# Tuning a nanobody against a bacterial DNA methyltransferase, change by change

The target is bacterial methylated-DNA--[protein]-cysteine S-methyltransferase.

Target sequence: MDFAKIVLEHVSKIPCGKVLTYKELASATGRPRAYRAVGNALHHNPRPLEVPCHRVIKSDGRVGGYIYGSKKKIGLLRQEGIKIEHGRIRNFTK

Starting nanobody, numbered sequentially along the chain: EVQLVESGGGVVQPGGSLRLSCVASRITSNIKVMAWYRQTPGNQRDWLATIFSDGDTEYADSVKGRFTVSRDNAKNTVYLQMNSLRPEDTALYYCRDMLKNYWGQGTLVTVSS

Modelled complex:
Amino acid sequence: MDFAKIVLEHVSKIPCGKVLTYKELASATGRPRAYRAVGNALHHNPRPLEVPCHRVIKSDGRVGGYIYGSKKKIGLLRQEGIKIEHGRIRNFTK
Amino acid sequence: EVQLVESGGGVVQPGGSLRLSCVASRITSNIKVMAWYRQTPGNQRDWLATIFSDGDTEYADSVKGRFTVSRDNAKNTVYLQMNSLRPEDTALYYCRDMLKNYWGQGTLVTVSS
Repeated sequence: MDFAKIVLEHVSKIPCGKVLTYKELASATGRPRAYRAVGNALHHNPRPLEVPCHRVIKSDGRVGGYIYGSKKKIGLLRQEGIKIEHGRIRNFTK
Repeated sequence: EVQLVESGGGVVQPGGSLRLSCVASRITSNIKVMAWYRQTPGNQRDWLATIFSDGDTEYADSVKGRFTVSRDNAKNTVYLQMNSLRPEDTALYYCRDMLKNYWGQGTLVTVSS
């Protein structure tokens, strides 16, 4: 199976109001060091929103980039009930 | 729990127009990111248009220029204005809450002379 398809399949399972980090997602695909390749797969997501790549964020809690821009990503996450300040999820810990 | 109800479907001649409505019923259902899809028998639902809470819109190439999505927040309603209808637009039309993944039951549009 294509790596990008595997990544997007895992992303499809992230519930509304929940997030994964790029690092967690890379680990879930069986390639724990491939977080740049994960990011590239999400950047080329052909079905935004259907495949909720806006729910993938950086390990330090920063929301990161999005196909429709970071402002839209922050808006989507807030509409899902996630608290964000200065581009970072509030009280983000693992 | 949120319920989505589509209406406005019917029979129209080629070149005609219809306006579909999708009402989010009840309780604190502020519509946020809503989309329209359509489905023909034996096929998957095809995405047509999305409207974001800030009013931004995205359209599938197949309907760009002919269909317009809009919203009325006071009524928790999303509309799909369909112009220059063609026989291939015949389908069951659905609205979808894109964040919570709720679907309506659909409204049938038939384009036929």

All structures and effects on binding described here are computed, not measured.

## Round 1: S53Y/D56T/M98Q

Together, S53Y/D56T in the binder's CDR2 and M98Q in CDR3 are predicted to weaken binding. Y53 trades a hydrogen bond with target Q79 for one with the K72 backbone, T56 reduces a salt bridge with target K72 to a hydrogen bond, and Q98 stops touching target E50. These losses may outweigh tyrosine's added packing, and the starting design remains the current lead.

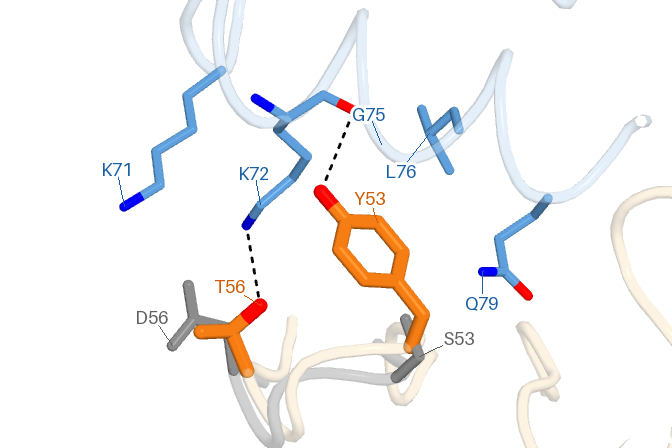
S53Y and D56T near target K72, L76 and Q79, with old side chains gray, new ones orange and target residues blue. Throughout, dashed lines are the polar contacts of just the one model drawn; the discussion ignores those that don't recur across predictions.

## Round 2: K100R

K100R, in CDR3, is predicted to strengthen binding. The lysine only grazes target C16 and the arginine has no steady partner, so direct contacts do not explain the gain. The effect may be indirect, since neighbouring binder L99 now rests against target L76 and Q79. The change is carried forward.

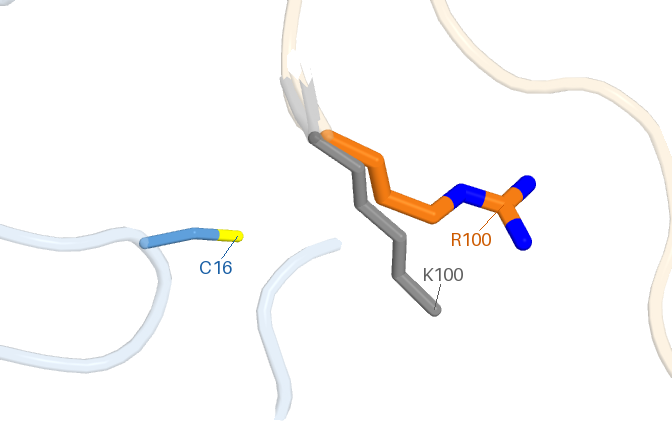
K100R shown with target C16.

## Round 3: F52G

With F52G in CDR2, the nanobody is far less likely to bind, by the model. The phenylalanine ring lies against target L49, Y68 and K72, whereas the glycine variant cannot be placed reliably. Removing the side chain probably empties an important hydrophobic contact, so F52 stays.

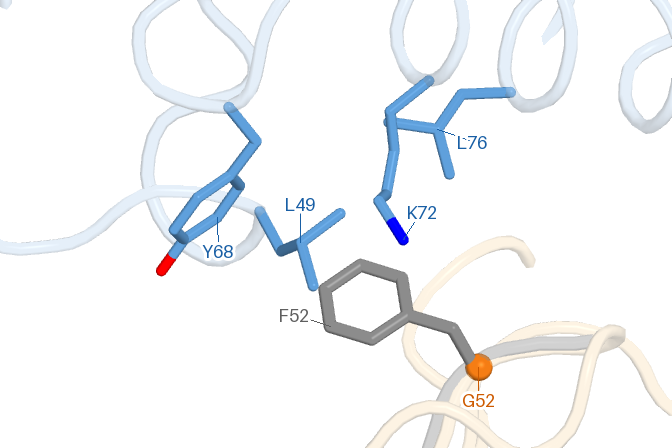
F52G overlaid on the earlier pose, with target L49, Y68, K72 and L76.

## Round 4: S53L/D54T/R96Y

S53L/D54T/R96Y, spanning CDR2 and CDR3, is predicted to impair binding severely. In the current lead, S53 hydrogen-bonds to target Q79, while D54 and R96 form salt bridges with target K72 and E50, respectively. The variant yields no trustworthy complex and is dropped. Lost charge pairing is a plausible cause, though no change is isolated.

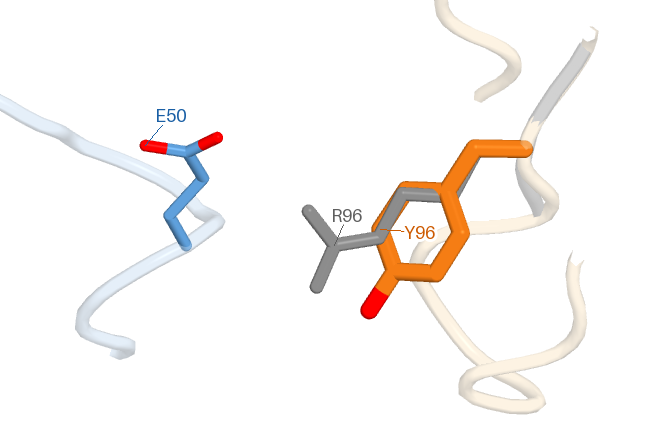
R96Y superimposed on the earlier pose beside target E50.

## Round 5: V33L/F52I/D54E

Combining V33L in CDR1 with F52I/D54E in CDR2 is predicted to weaken binding sharply. Binder V33 sits lightly against target L49, L76 and Q79, while F52 and D54 both engage target K72. The replacements preserve hydrophobicity or charge, yet no convincing pose emerges, suggesting that shape and reach also matter. None is kept.

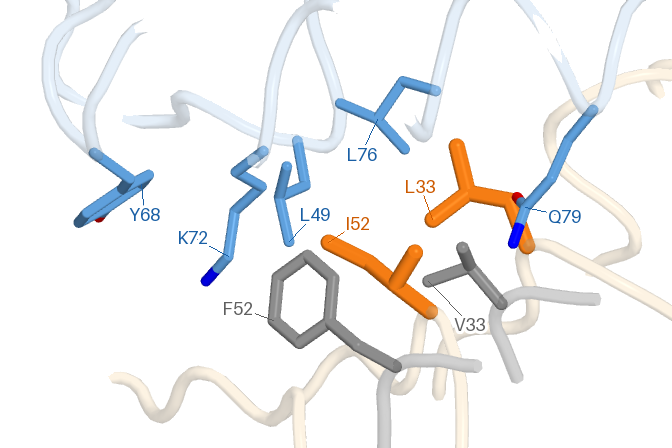
F52I and V33L among target L49, Y68, K72, L76 and Q79.

## Round 6: F52E

F52E makes binding much less likely, by the model. Glutamate could in principle pair with target K72, but the variant finds no dependable placement. A charged group is probably a poor substitute for the ring covering target L49 and Y68, and the current lead stands.

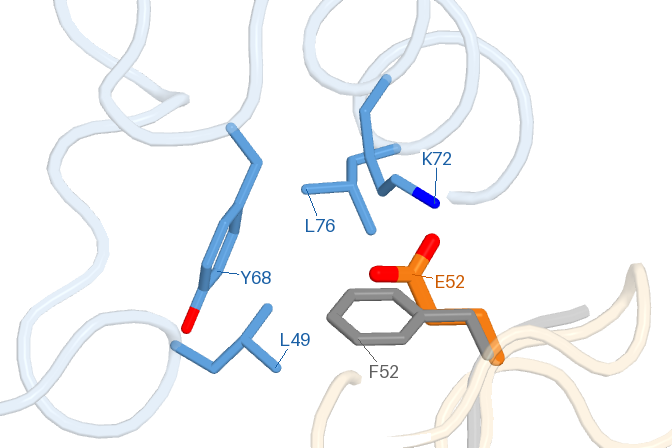
F52E laid onto the earlier pose near target L49, Y68 and K72.

## Round 7: L99W

In CDR3, L99W is predicted to impair binding greatly. The leucine hydrogen-bonds to target R55 through its backbone and leans on the helical target residues L76 and Q79. With tryptophan the pose becomes uncertain, perhaps because the rigid indole cannot fit the same space. Leucine is retained.

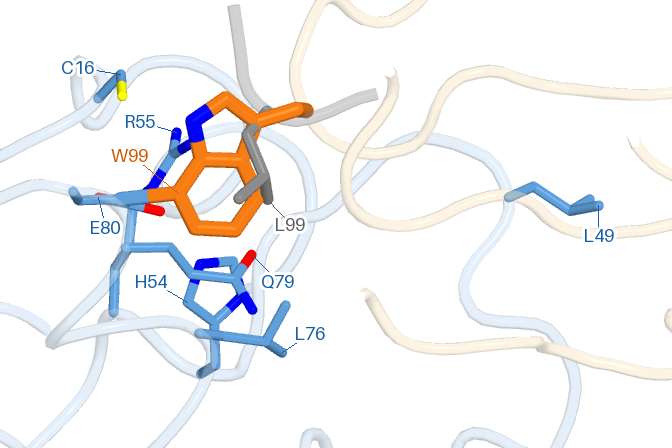
L99W with target R55, L76, Q79 and E80.

## Round 8: T28I/F52W/S53T

T28I in CDR1, joined by F52W/S53T in CDR2, is predicted to improve binding. W52 keeps the ring contacts with target L49, Y68 and K72 and also reaches L76. T53 preserves the hydrogen bond to target Q79 and adds packing there, while binder position 28 has no steady contact before or after.

Fuller coverage of the target's helical surface may explain the gain, although no single change can take the credit. All three enter the current lead.

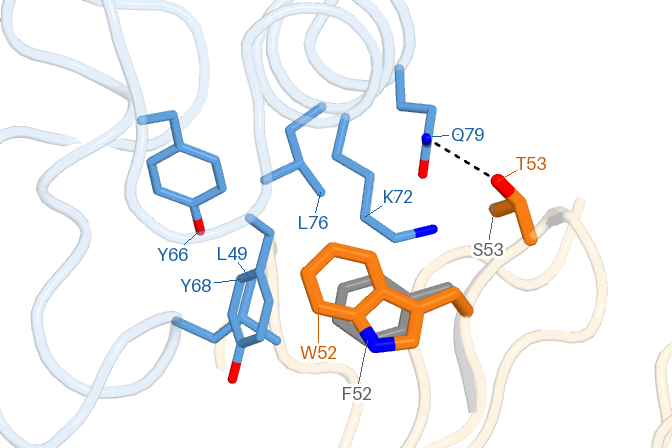
F52W and S53T beside target L49, Y68, K72, L76 and Q79.

## Round 9: K32N

K32N, in CDR1, leaves predicted binding about the same. Asparagine sits against target Q79, which lysine only brushes, and binder V33 settles onto target L49 and L76. However, binder T53 loses its packing on Q79. The gains and loss may cancel, and the change is not adopted.

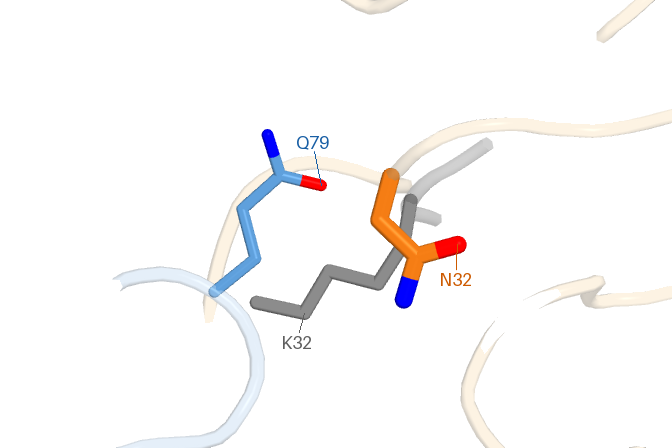
K32N next to target Q79.

## Round 10: L99Y

The model rates L99Y as far less likely to bind. L99 now contacts target L76, Q79 and E80, but the tyrosine variant has no reliable pose and is set aside. As with tryptophan, an aromatic ring seems the wrong shape for this spot.

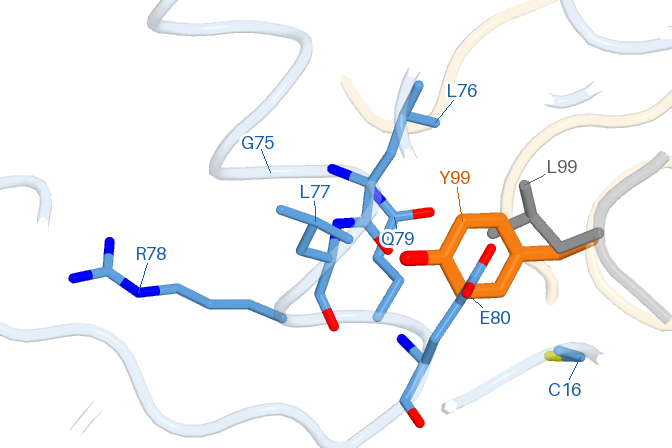
L99Y overlaid on the earlier pose, with target L76, Q79 and E80.

## Round 11: L99T

L99T is predicted to weaken binding greatly. No credible complex emerges, so leucine stays. Threonine is shorter, more polar and branched close to the backbone, and it may fail to reproduce leucine's fit against target L76, Q79 and E80. Excess bulk therefore cannot be the whole story at this position.

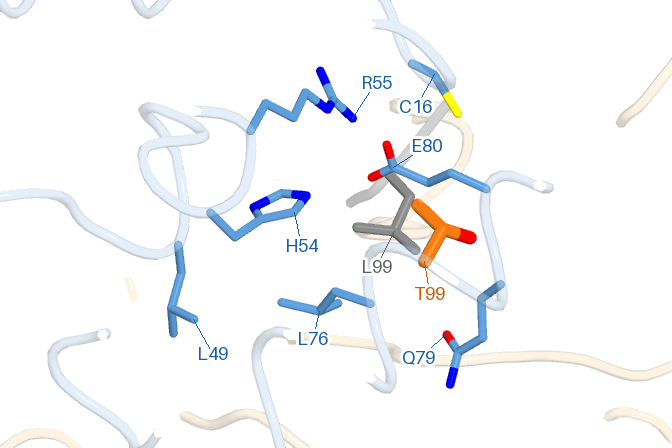
L99T among target R55, L76, Q79 and E80.

## Round 12: K32P

With K32P, the nanobody is more likely to bind, by the model. Proline turns a glancing contact with target Q79 into packing. Binder V33 gains contact with target L49 and L76 and a backbone hydrogen bond to Q79, although binder T53 gives up its own bond to that residue.

Asparagine brings similar packing without a predicted benefit, so the difference may lie in proline holding CDR1 in position for the backbone bond. P32 joins the current lead.

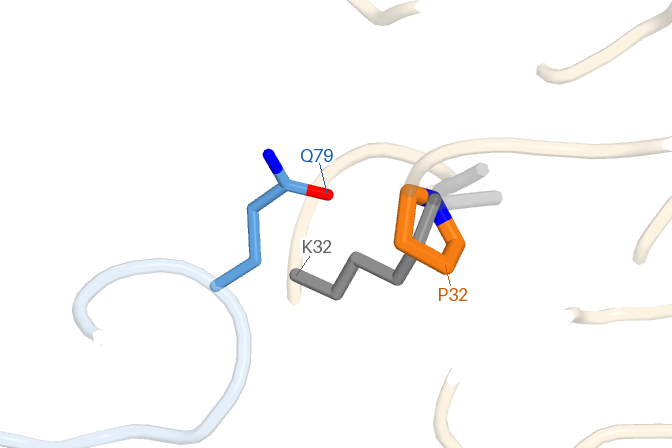
K32P beside target Q79.

## Round 13: T53S

T53S, which restores the starting residue, is predicted to impair binding markedly. Threonine touches target Q79, but serine makes no lasting contact. Binder V33 also loses target L76 and its backbone bond to Q79, even as binder P32 reaches L76. In this setting, threonine's methyl group may support the arrangement of both loops, and T53 is kept.

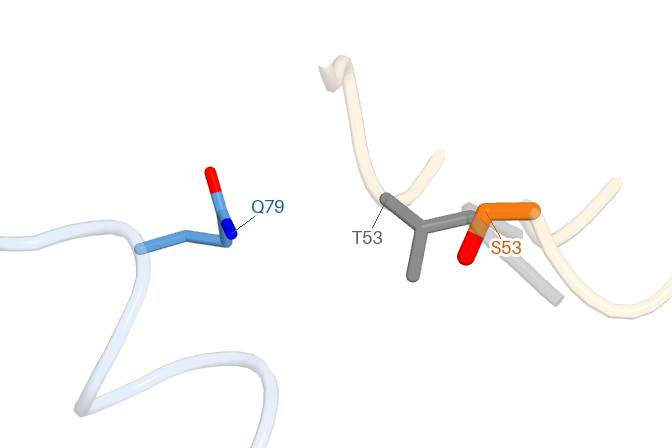
T53S shown with target Q79.

## Round 14: L99T

Retried with P32 in place, L99T is again predicted to weaken binding greatly. T99 keeps the backbone bond to target R55 and the packing on Q79 and E80, and even adds a hydrogen bond to Q79. Binder T53 loses contact with target Q79, but the contacts hardly explain so large a drop. The current lead is unchanged.

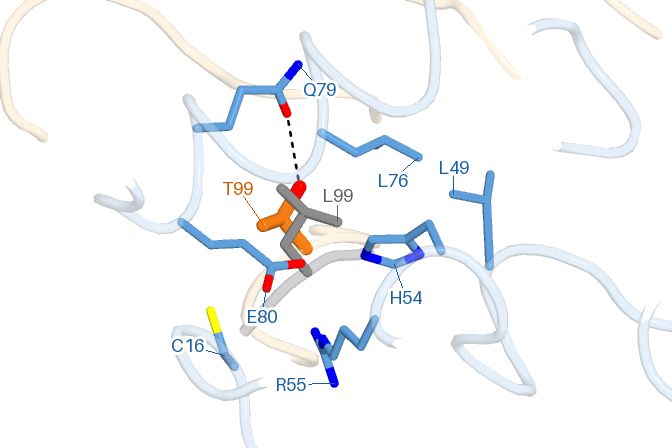
L99T near target R55, Q79 and E80.

## Round 15: P32I/V33I/L99F

P32I/V33I/L99F leaves the nanobody much less likely to bind, by the model. All three original residues engage target Q79, and the variant cannot be docked with confidence. Phenylalanine fits the pattern of poorly tolerated rings at binder position 99, but the CDR1 changes may also contribute. The set is discarded.

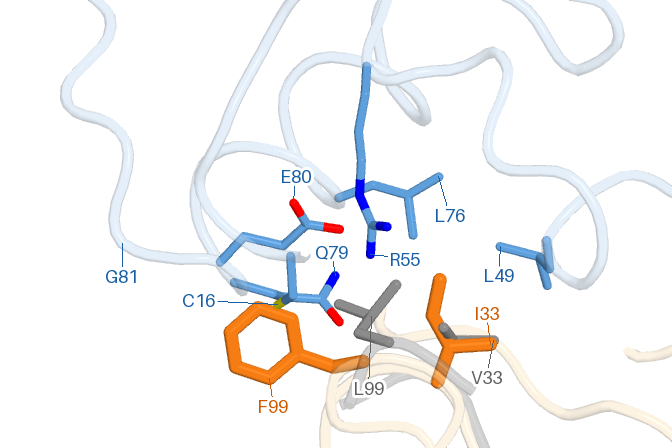
L99F and V33I superimposed on the earlier pose, with target L49, L76, Q79 and E80.

## Round 16: D56F

In CDR2, D56F is predicted to impair binding severely. Phenylalanine lies against target Y68 and K72 but cannot form aspartate's salt bridge with K72. Binder V33 also loses its hold on target L76 and Q79. New hydrophobic contact apparently does not repay these losses, so D56 remains.

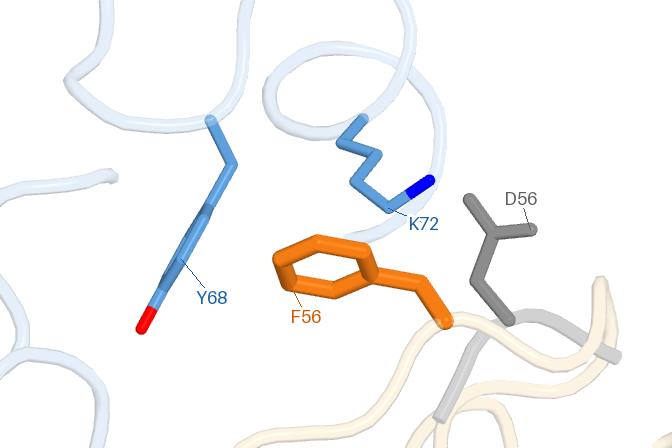
D56F beside target Y68 and K72.

## Round 17: W52E/D56Q/R96H

By the model, W52E/D56Q/R96H makes binding far less likely. The changes remove the ring covering target L49, Y68, K72 and L76, along with charged partners for target K72 and E50. No reliable pose remains, and any of these losses could be responsible. The current lead holds.

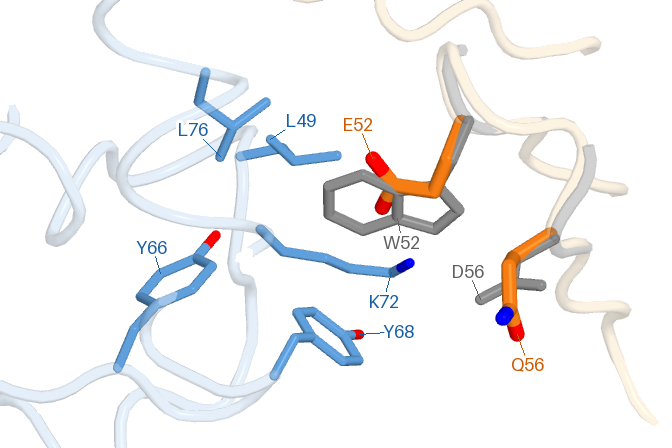
W52E and D56Q laid onto the earlier pose near target L49, Y68, K72 and L76.

## Round 18: R100L

R100L is predicted to weaken binding substantially. In the current lead, arginine hydrogen-bonds to the backbone of target Q79, whereas leucine rests on target C16. Binder P32 and V33 also lose their contacts with Q79, suggesting that arginine helps seat the wider interface. R100 is retained.

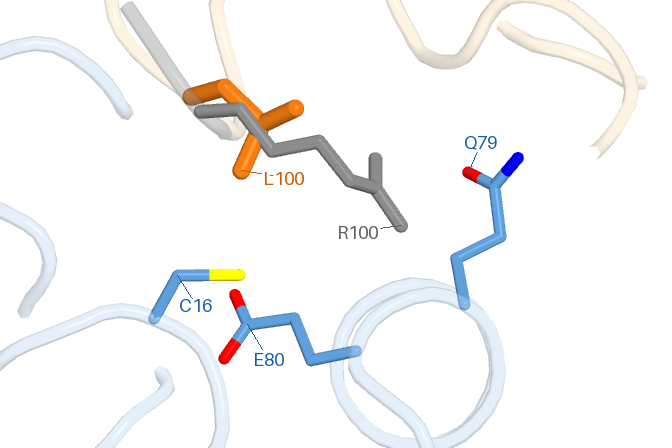
R100L with target C16, Q79 and E80.

## Round 19: T50K/L99I/R100I

T50K in CDR2, combined with L99I/R100I in CDR3, is predicted to impair binding greatly. Lysine adds a long, charged side chain where threonine skims target L49. The isoleucines reshape the contact with target Q79 and E80 and remove arginine's hydrogen bond. The pose is too uncertain to separate these effects, and none of the changes is kept.

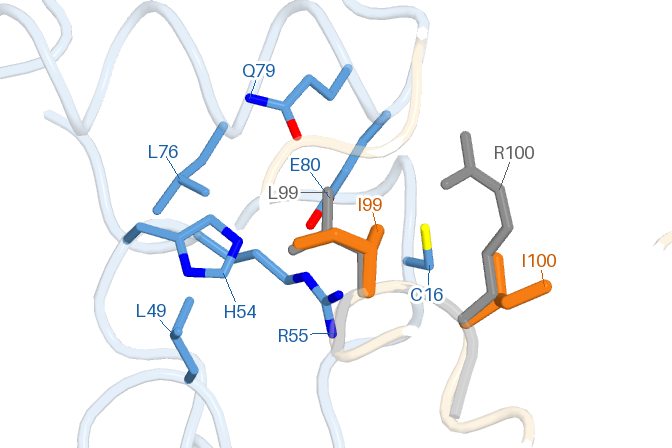
L99I and R100I overlaid on the earlier pose, with target C16, R55, Q79 and E80.

## The resulting design

The best design comes from round 12 and carries T28I/K32P/F52W/S53T/K100R. Its interface is modelled with confidence, and it is far more likely to bind than the starting nanobody, by the model.

Final sequence: EVQLVESGGGVVQPGGSLRLSCVASRIISNIPVMAWYRQTPGNQRDWLATIWTDGDTEYADSVKGRFTVSRDNAKNTVYLQMNSLRPEDTALYYCRDMLRNYWGQGTLVTVSS

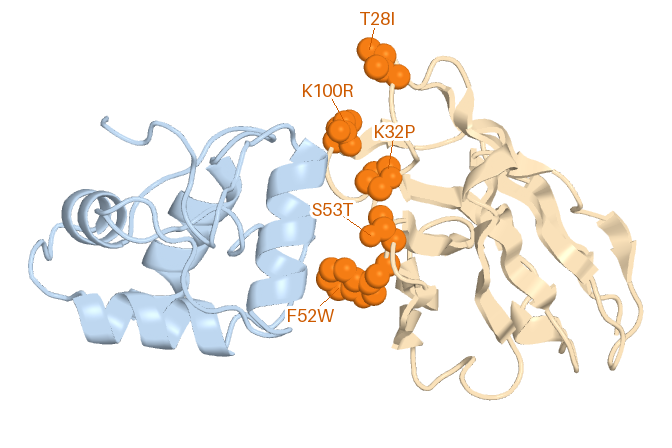
The whole final complex, with the target pale blue, the binder pale orange and side chains that differ from the start as orange spheres.

## What this target wants from a binder

The predictions favor a large aromatic residue at binder position 52, covering target L49, Y68, K72 and L76. At binder position 99 they favor leucine, which fits against target Q79 and E80 while its backbone bonds to R55.

Around these, the favored design matches charges: binder D54 and D56 pair with target K72, and binder R96 with target E50. Target Q79 is enclosed by binder P32 and T53, the backbone of V33, and R100, which bonds to its main chain. Binder Y37, E58 and M98 add contacts with target E50, Y68 and L49, respectively, though none is tested alone.

The predictions argue against glycine or glutamate at binder position 52, aromatic rings or threonine at 99, and trading D56 or R100 for hydrophobic contact. Once the surrounding changes are in place, they also disfavor trimming T53 to serine. Overall, they favor closer packing that preserves the existing charge pairs.